Interviewer: The target is a nucleotidyltransferase domain-containing protein from Methanobrevibacter: MSRRIEIAKNFAREMKSEKIGRMILFGSVARGDDHSHSDIDILVVSNHRKEIWPKISHIIADTVMNEGELLSVHVMPENIFNETRDYSFLTNVKRRNTSRILDHVLFV

The starting minibinder is: SPSETFQRDKSILKPVYRDVKEAKAAGDPDKVREGYEIAIELERAFKSKRSKDLALIFIEAARQLL

Folding the sequences together gives this model.
């Protein structure tokens, strides 16, 4: 298991709470084609951005300090996630058609 | 290049935040505040949006330690 995937899993364990619907690893790390300066892209589905952002910020800063890696965290409300998933997200999967698409659900 | 600029700016923020964490662990609130204020000055000095956004994250993380 790659070091960056372990960092993403640790983020999910630390953030796990009733205020978060799911956390999804996406982007180059999820696809397995990341390189030396790639970010670790995480989508956090939550209606509670203001309440969770302080802890997210703390983990991002710690990860840069301790690991030299950047967690690129995006918080999306549940209704926006569901609409995006139903229309835009699914429509774009074919253009990115690779055998490993590619987002990992880190927590449900 | 934009990527080199971002990596440089990230490498500048890293030790600033480390110093804040060490100051907090040592019970030195004046040094915690100093590091918090440095992060604010770096956000103002950074030119790229990506670097400014990262600095804002570090500012918030440091603020929690004040």
């Amino acid at each position: 298991m790659s070091r960056r995937i372990e960092i993403a899993k640790n983020f999910a364990r630390e953030m796990k709470s009733e205020k978060i619907g799911r956390m999804i690893l996406f982007g180059s790390v999820a696809r397995g084609d990341d390189h030396s300066h790639s970010d670790i892209d995480i989508l956090v589905v939550s209606n509670h951005r203001k309440e969770i952002w302080p802890k997210i910020s703390h983990i991002i800063a710690d990860t840069v300090m301790n690991e030299g890696e950047l967690l690129s965290v995006h918080v999306m409300p549940e209704n926006i996630f569901n609409e995006t998933r139903d229309y835009s997200f699914l429509t774009n999967v074919k253009r990115r058609n690779t055998s490993r698409i590619l987002d990992h659900v880190l927590f449900v | 290049s934009p990527s080199e600029t971002f990596q440089r700016d990230k490498s500048i923020l890293k030790p600033v935040y480390r110093d804040v964490k060490e100051a907090k662990a040592a019970g030195d609130p004046d040094k915690v505040r100093e590091g918090y204020e440095i992060a604010i000055e770096l956000e103002r000095a950074f030119k790229s949006k990506r670097s400014k956004d990262l600095a804002l994250i570090f500012i918030e993380a440091a603020r929690q330690l004040l």

Designer: All structures and binding effects here are computed, and only experiments could confirm them.

Interviewer: What does glutamine in place of the binder's Ala61 do?

Designer: That alanine lightly touches the target's Ser57, His58 and Ala61. The variant is predicted to bind much more weakly. Glutamine hydrogen-bonds to Ser57 and His58, but binder Tyr17 loses contact with target Ala61 and Asp62, suggesting that the extra bulk disturbs the neighbouring fit.

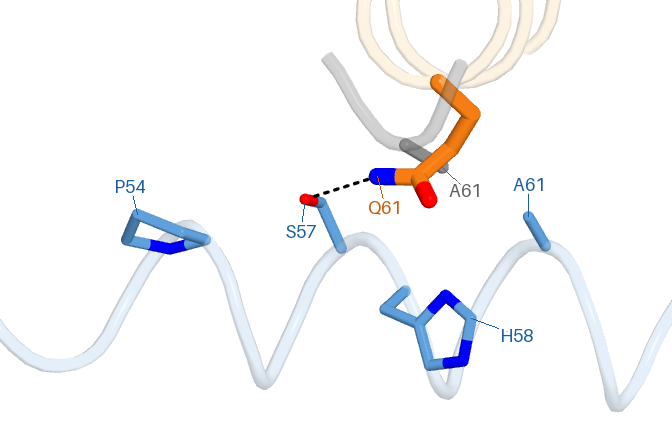
Glutamine (orange) in place of binder Ala61 (gray), with target Pro54, Ser57, His58 and Ala61 in blue. Here and below, any dashes link polar atoms that lie close in one sampled model; the discussion ignores those that don't recur across predictions.

Interviewer: And threonine in place of the binder's Arg50?

Designer: Arg50 forms a salt bridge with target Asp39. The modelled interaction gets far weaker, and no reliable binding arrangement emerges. Short, neutral threonine presumably cannot replace the charge pair.

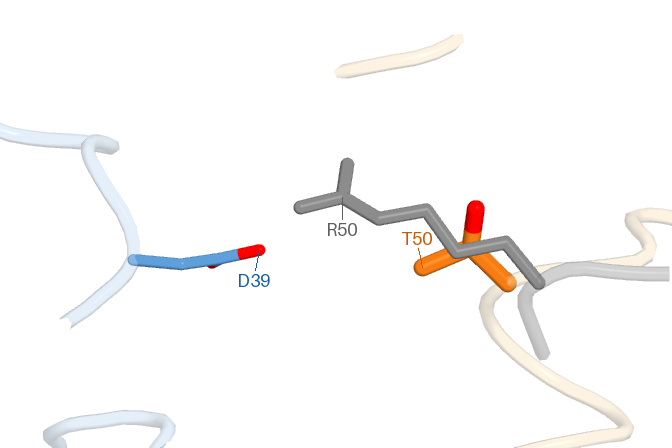
Threonine in place of binder Arg50, with target Asp39.

Interviewer: What about glutamate in place of the binder's Ser3?

Designer: Ser3 has no consistent target contact. This variant outperforms the start in silico and becomes the parent for further substitutions. Glutamate just reaches target His37, so its length or charge may help.

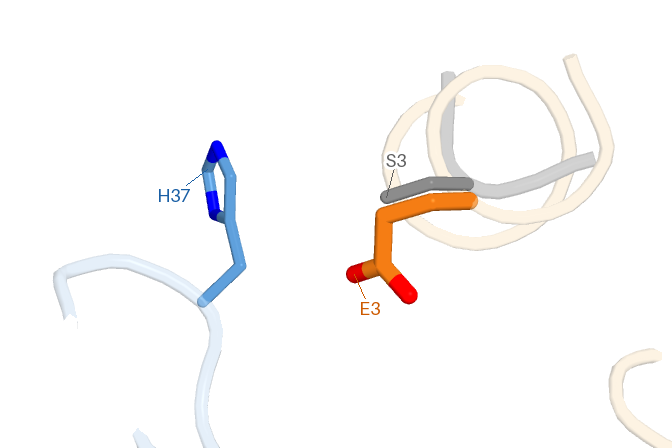
Glutamate in place of binder Ser3, with target His37.

Interviewer: Phenylalanine in place of the binder's Ile57?

Designer: Ile57, in the third helix, rests against target Trp53, Ser57 and Ile60. Predicted binding is much weaker, and the binder's placement becomes uncertain. The ring is hydrophobic too, but probably the wrong shape for this patch.

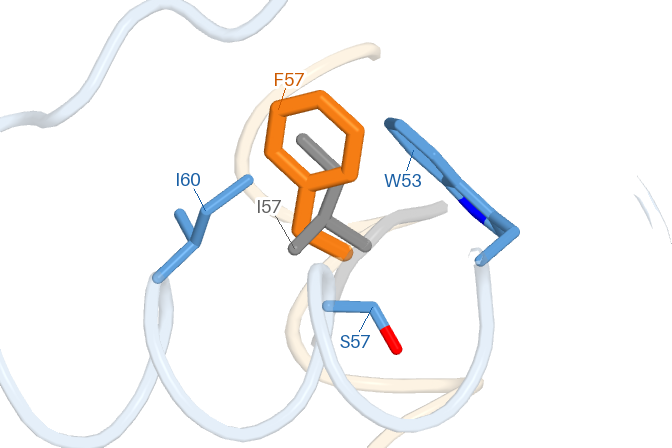
Phenylalanine in place of binder Ile57, with target Trp53, Ser57 and Ile60.

Interviewer: How does the binder fare with arginine in place of Pro15 and leucine in place of Ala39?

Designer: Neither original residue, in the first and second helices respectively, keeps contact with the target. The variant is predicted to bind more tightly, and both substitutions carry forward. The contacts don't explain it: neither new residue engages the target, and binder Tyr17 loses its packing against target Asp62. Removing a helical proline or adding leucine could steady the fold, but their effects can't be separated.

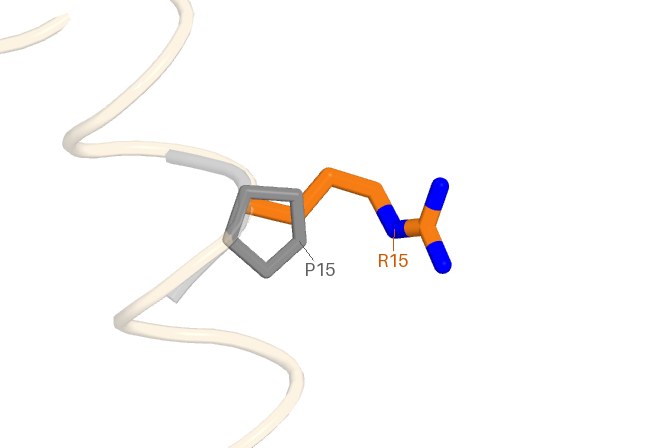
Arginine in place of binder Pro15, with no target residue close enough to show.

Interviewer: What about isoleucine in place of Gln7 and methionine in place of Gln64 on the binder?

Designer: Gln7 lies against target His37, while Gln64 touches target Pro54 and hydrogen-bonds to its backbone. The pair underperforms greatly in silico. Isoleucine still meets His37, but methionine trades Pro54 for target His58, and binder Tyr17 and Arg18 lose hydrogen bonds to target Asp62 and Met65. Those polar losses may be responsible, though neither substitution is isolated.

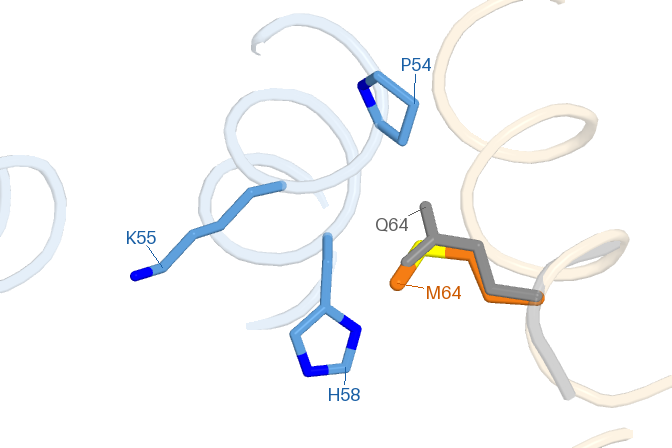
Methionine in place of binder Gln64, with target Pro54, Lys55 and His58.

Interviewer: And just asparagine in place of the binder's Gln64?

Designer: This shortens the side chain that meets target Pro54. The modelled interaction gets weaker. Asparagine keeps the backbone hydrogen bond but loses the packing, and binder Arg18 loses its bond to target Met65. Glutamine's reach seems to matter.

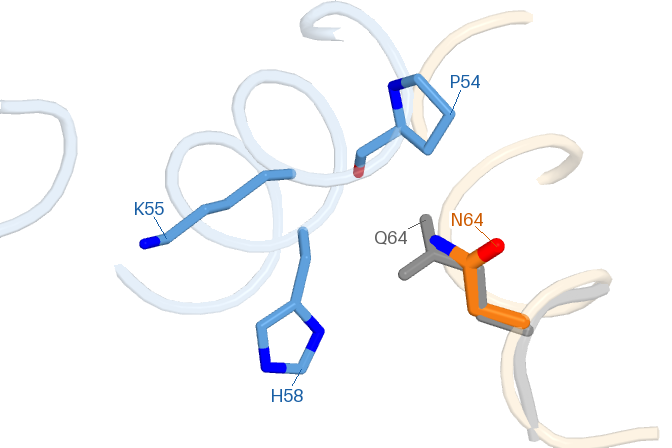
Asparagine in place of binder Gln64, with target Pro54, Lys55 and His58.

Interviewer: Isoleucine in place of the binder's Phe58?

Designer: Phe58 covers target Ala61 and Val64. This variant is predicted to bind more weakly. Isoleucine reaches only Ala61, and binder Glu60 loses contact with target Pro54. The smaller side chain probably covers too little of the hydrophobic surface.

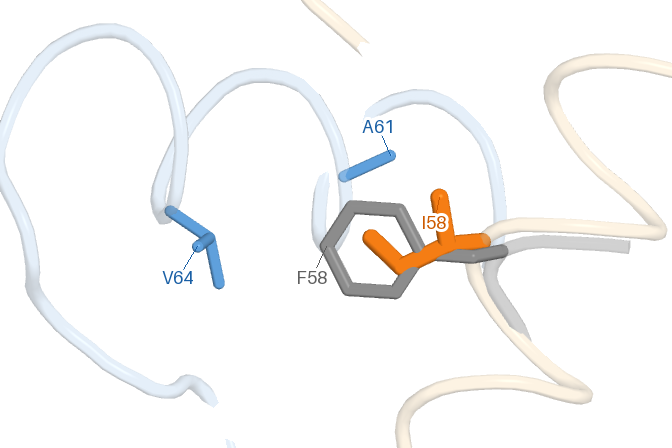
Isoleucine in place of binder Phe58, with target Ala61 and Val64.

Interviewer: Suppose the binder has asparagine in place of Arg50 and histidine in place of Ile57?

Designer: Those positions supply the salt bridge to target Asp39 and the packing around target Trp53 and Ile60. The variant falls far behind the parent in silico, with no dependable placement. Losing the charge and putting a polar ring on a largely hydrophobic patch could both contribute.

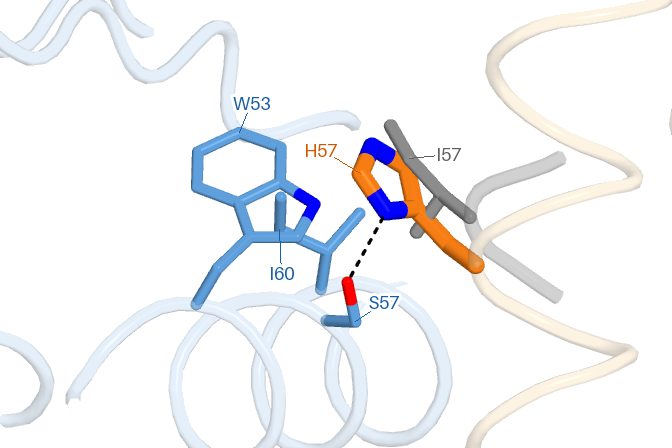
Histidine in place of binder Ile57, with target Trp53, Ser57 and Ile60.

Interviewer: What about threonine in place of Glu60 and leucine in place of Ala61 on the binder?

Designer: Glu60 leans on target Pro54 and Ser57, and the alanine sits close to the same target helix. The modelled interaction gets much weaker, leaving the complex uncertain. Leucine may crowd the helix, as glutamine seems to, but losing glutamate's contacts could also matter.

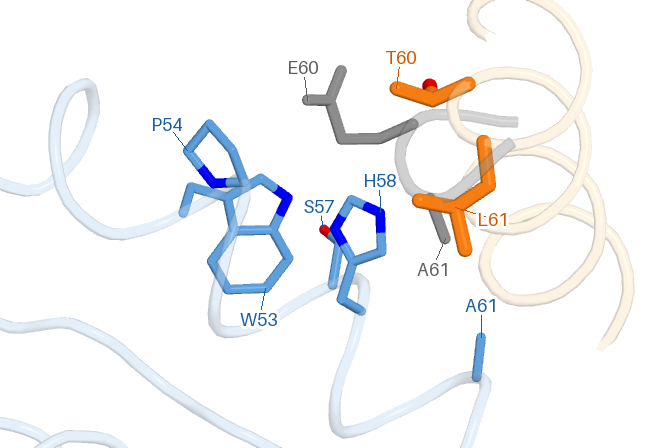
Threonine and leucine in place of binder Glu60 and Ala61, with target Trp53, Pro54, Ser57, His58 and Ala61.

Interviewer: Histidine in place of the binder's Arg50?

Designer: This again replaces the partner of target Asp39. The variant is predicted to bind far more weakly. Histidine only grazes target Leu70, and the salt bridge is gone. Being shorter and mostly neutral, it probably lacks both the reach and the charge.

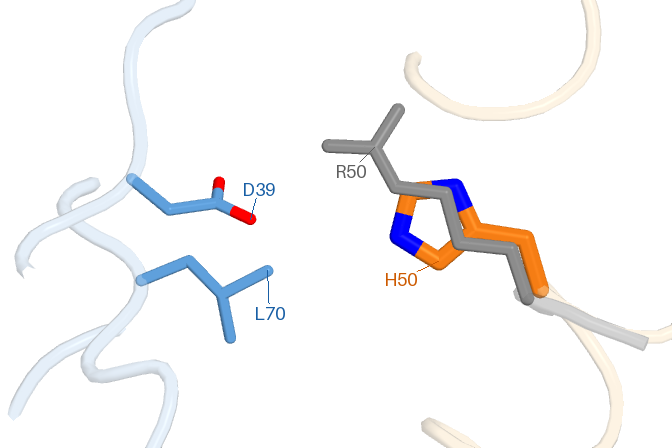
Histidine in place of binder Arg50, with target Asp39 and Leu70.

Interviewer: In the binder's first helix, what of threonine in place of Tyr17 and leucine in place of Arg18?

Designer: Tyr17 touches target Ala61 and Met65 and hydrogen-bonds to Asp62. Arg18 lies along Met65 and bonds to its backbone. The pair underperforms heavily in silico, with no trustworthy binding geometry. Both substitutions plausibly sacrifice packing and hydrogen bonding, in unknown shares.

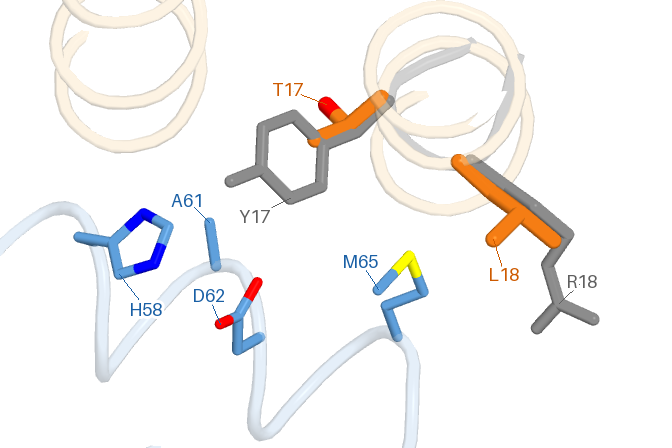
Threonine and leucine in place of binder Tyr17 and Arg18, overlaid on the parent, with target His58, Ala61, Asp62 and Met65.

Interviewer: Threonine in place of the binder's Glu3?

Designer: In the current parent, Glu3 rests against target His37. Predicted binding is about the same, so glutamate stays. Threonine only brushes His37, suggesting that close packing here adds little.

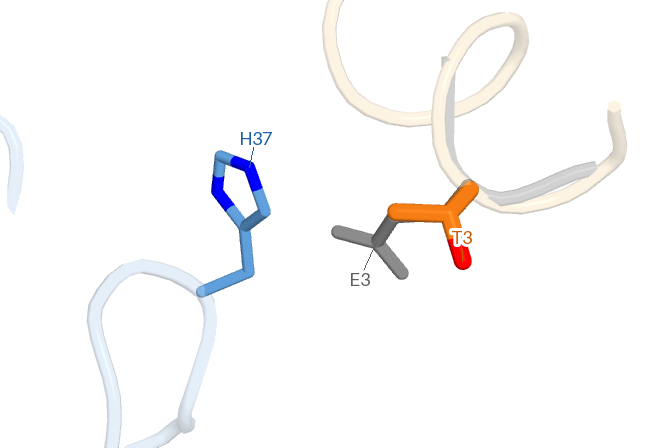
Threonine in place of binder Glu3, with target His37.

Interviewer: And aspartate in place of that Glu3?

Designer: This keeps the charge beside target His37 on a shorter side chain. The modelled interaction is essentially unchanged, and the parent stands. Aspartate touches His37 and adds a hydrogen bond, which may gain little in competition with water.

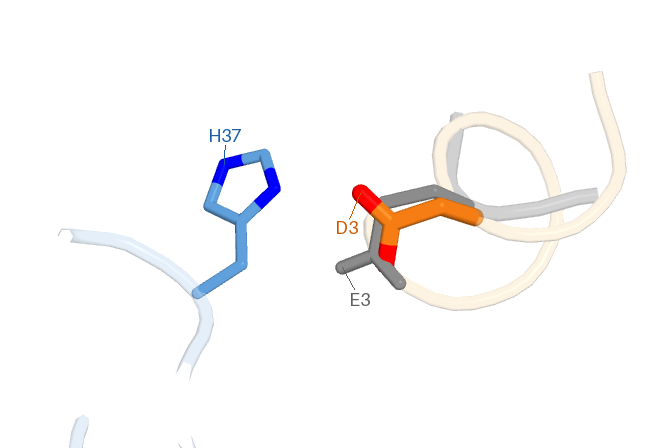
Aspartate in place of binder Glu3, with target His37.

Interviewer: What about tryptophan in place of both Glu3 and Phe58 on the binder?

Designer: Glu3 meets target His37, and Phe58 meets target Ala61 and Val64. The variant is predicted to bind much more weakly. The binder sits differently, with neither tryptophan in lasting contact. The large rings may not fit the original arrangement, though either could be responsible.

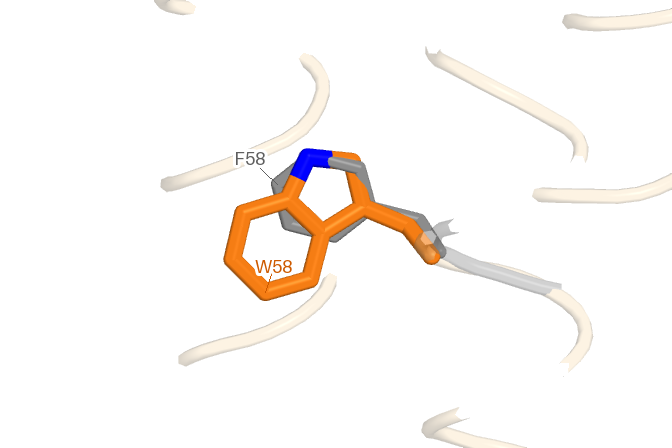
Tryptophan in place of binder Phe58, with the parent overlaid on the variant and no target residue close enough to show.

Interviewer: Alanine in place of the binder's Lys14?

Designer: Lys14, in the first helix, lies against target Val64 and Met65. The modelled interaction gets stronger, and this becomes the parent. Alanine keeps the Val64 contact. It favors helices and may spare the cost of confining a flexible, charged side chain against hydrophobic residues.

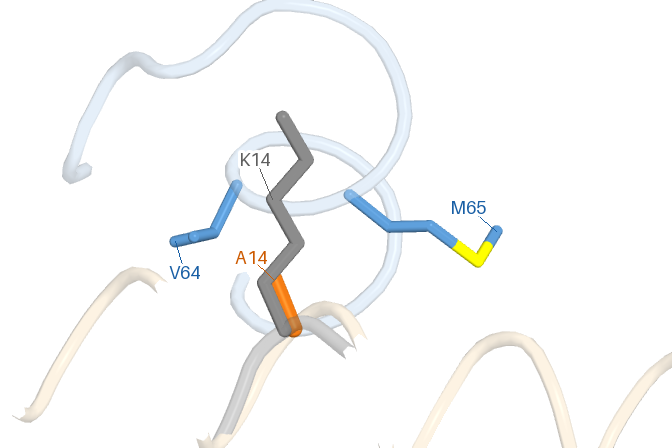
Alanine in place of binder Lys14, with target Val64 and Met65.

Interviewer: How about arginine in place of Glu3 and serine in place of Ala14 on the binder?

Designer: Glu3 touches target His37, and Ala14 touches target Val64. The variant roughly ties the parent in silico and isn't kept. Arginine holds the His37 contact and serine skims target Val64 and Met65, while binder Lys10 and Tyr17 lose hydrogen bonds to target Gly68 and His58. Both substitutions seem tolerated, though opposing effects could cancel.

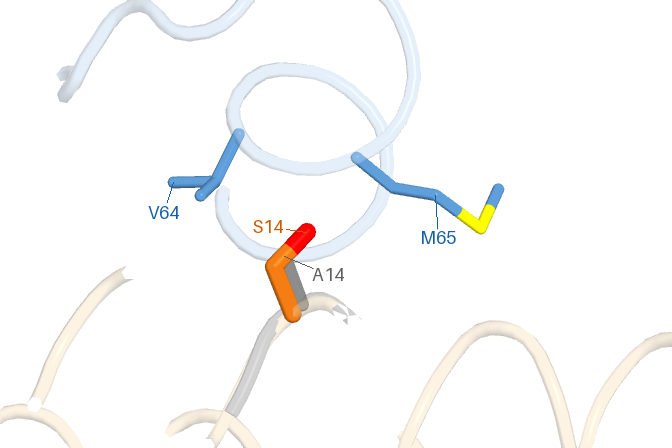
Serine in place of binder Ala14, with target Val64 and Met65.

Interviewer: And threonine in place of the binder's Tyr17 on its own?

Designer: Here Tyr17 hydrogen-bonds to target His58 and Asp62 and rests on Ala61 and Met65. The variant is predicted to bind far more weakly and cannot be placed reliably. Losing tyrosine is therefore costly even with binder Arg18 present, probably because threonine cannot span those residues.

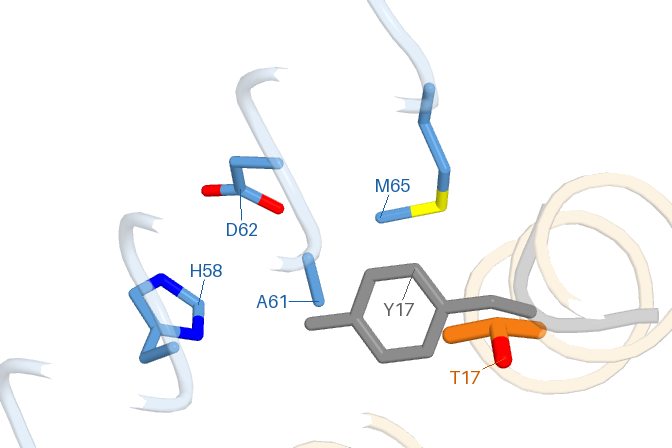
Threonine in place of binder Tyr17, with target His58, Ala61, Asp62 and Met65.

Interviewer: Which design ranks highest overall?

Designer: The one with glutamate in place of Ser3, alanine in place of Lys14, arginine in place of Pro15 and leucine in place of Ala39. It is predicted to bind much more tightly than the start, with a confidently modelled interface: SPEETFQRDKSILARVYRDVKEAKAAGDPDKVREGYEILIELERAFKSKRSKDLALIFIEAARQLL

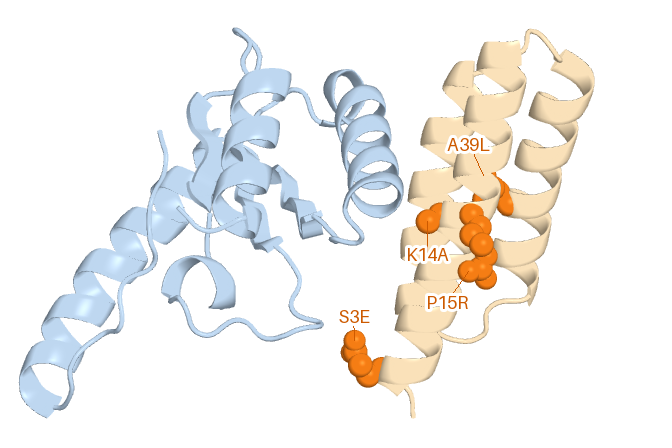
The whole complex, with the target pale blue, the binder pale orange and the side chains that differ from the start as orange spheres.

Interviewer: What does this target want from a binder?

Designer: The predictions favor well-fitted hydrophobic packing along the target's helical surface from Trp53 to Met65, flanked by polar contacts. On the binder's third helix, that means branched Ile57 and aromatic Phe58 for packing, long, positive Arg50 for target Asp39, and Gln64 with an amide that reaches target Pro54. Binder position 61 does best staying small.

On the binder's first helix, they favor Tyr17, whose ring packs while its hydroxyl hydrogen-bonds, and a small residue at position 14. Position 3 accepts several polar side chains. Binder Arg15 and Leu39 are favored as a pair, without steady target contact.

They argue against extra bulk at binder positions 57 and 61, shorter side chains at 17, 50, 58 and 64, and new hydrogen bonds that come at the expense of the surrounding fit.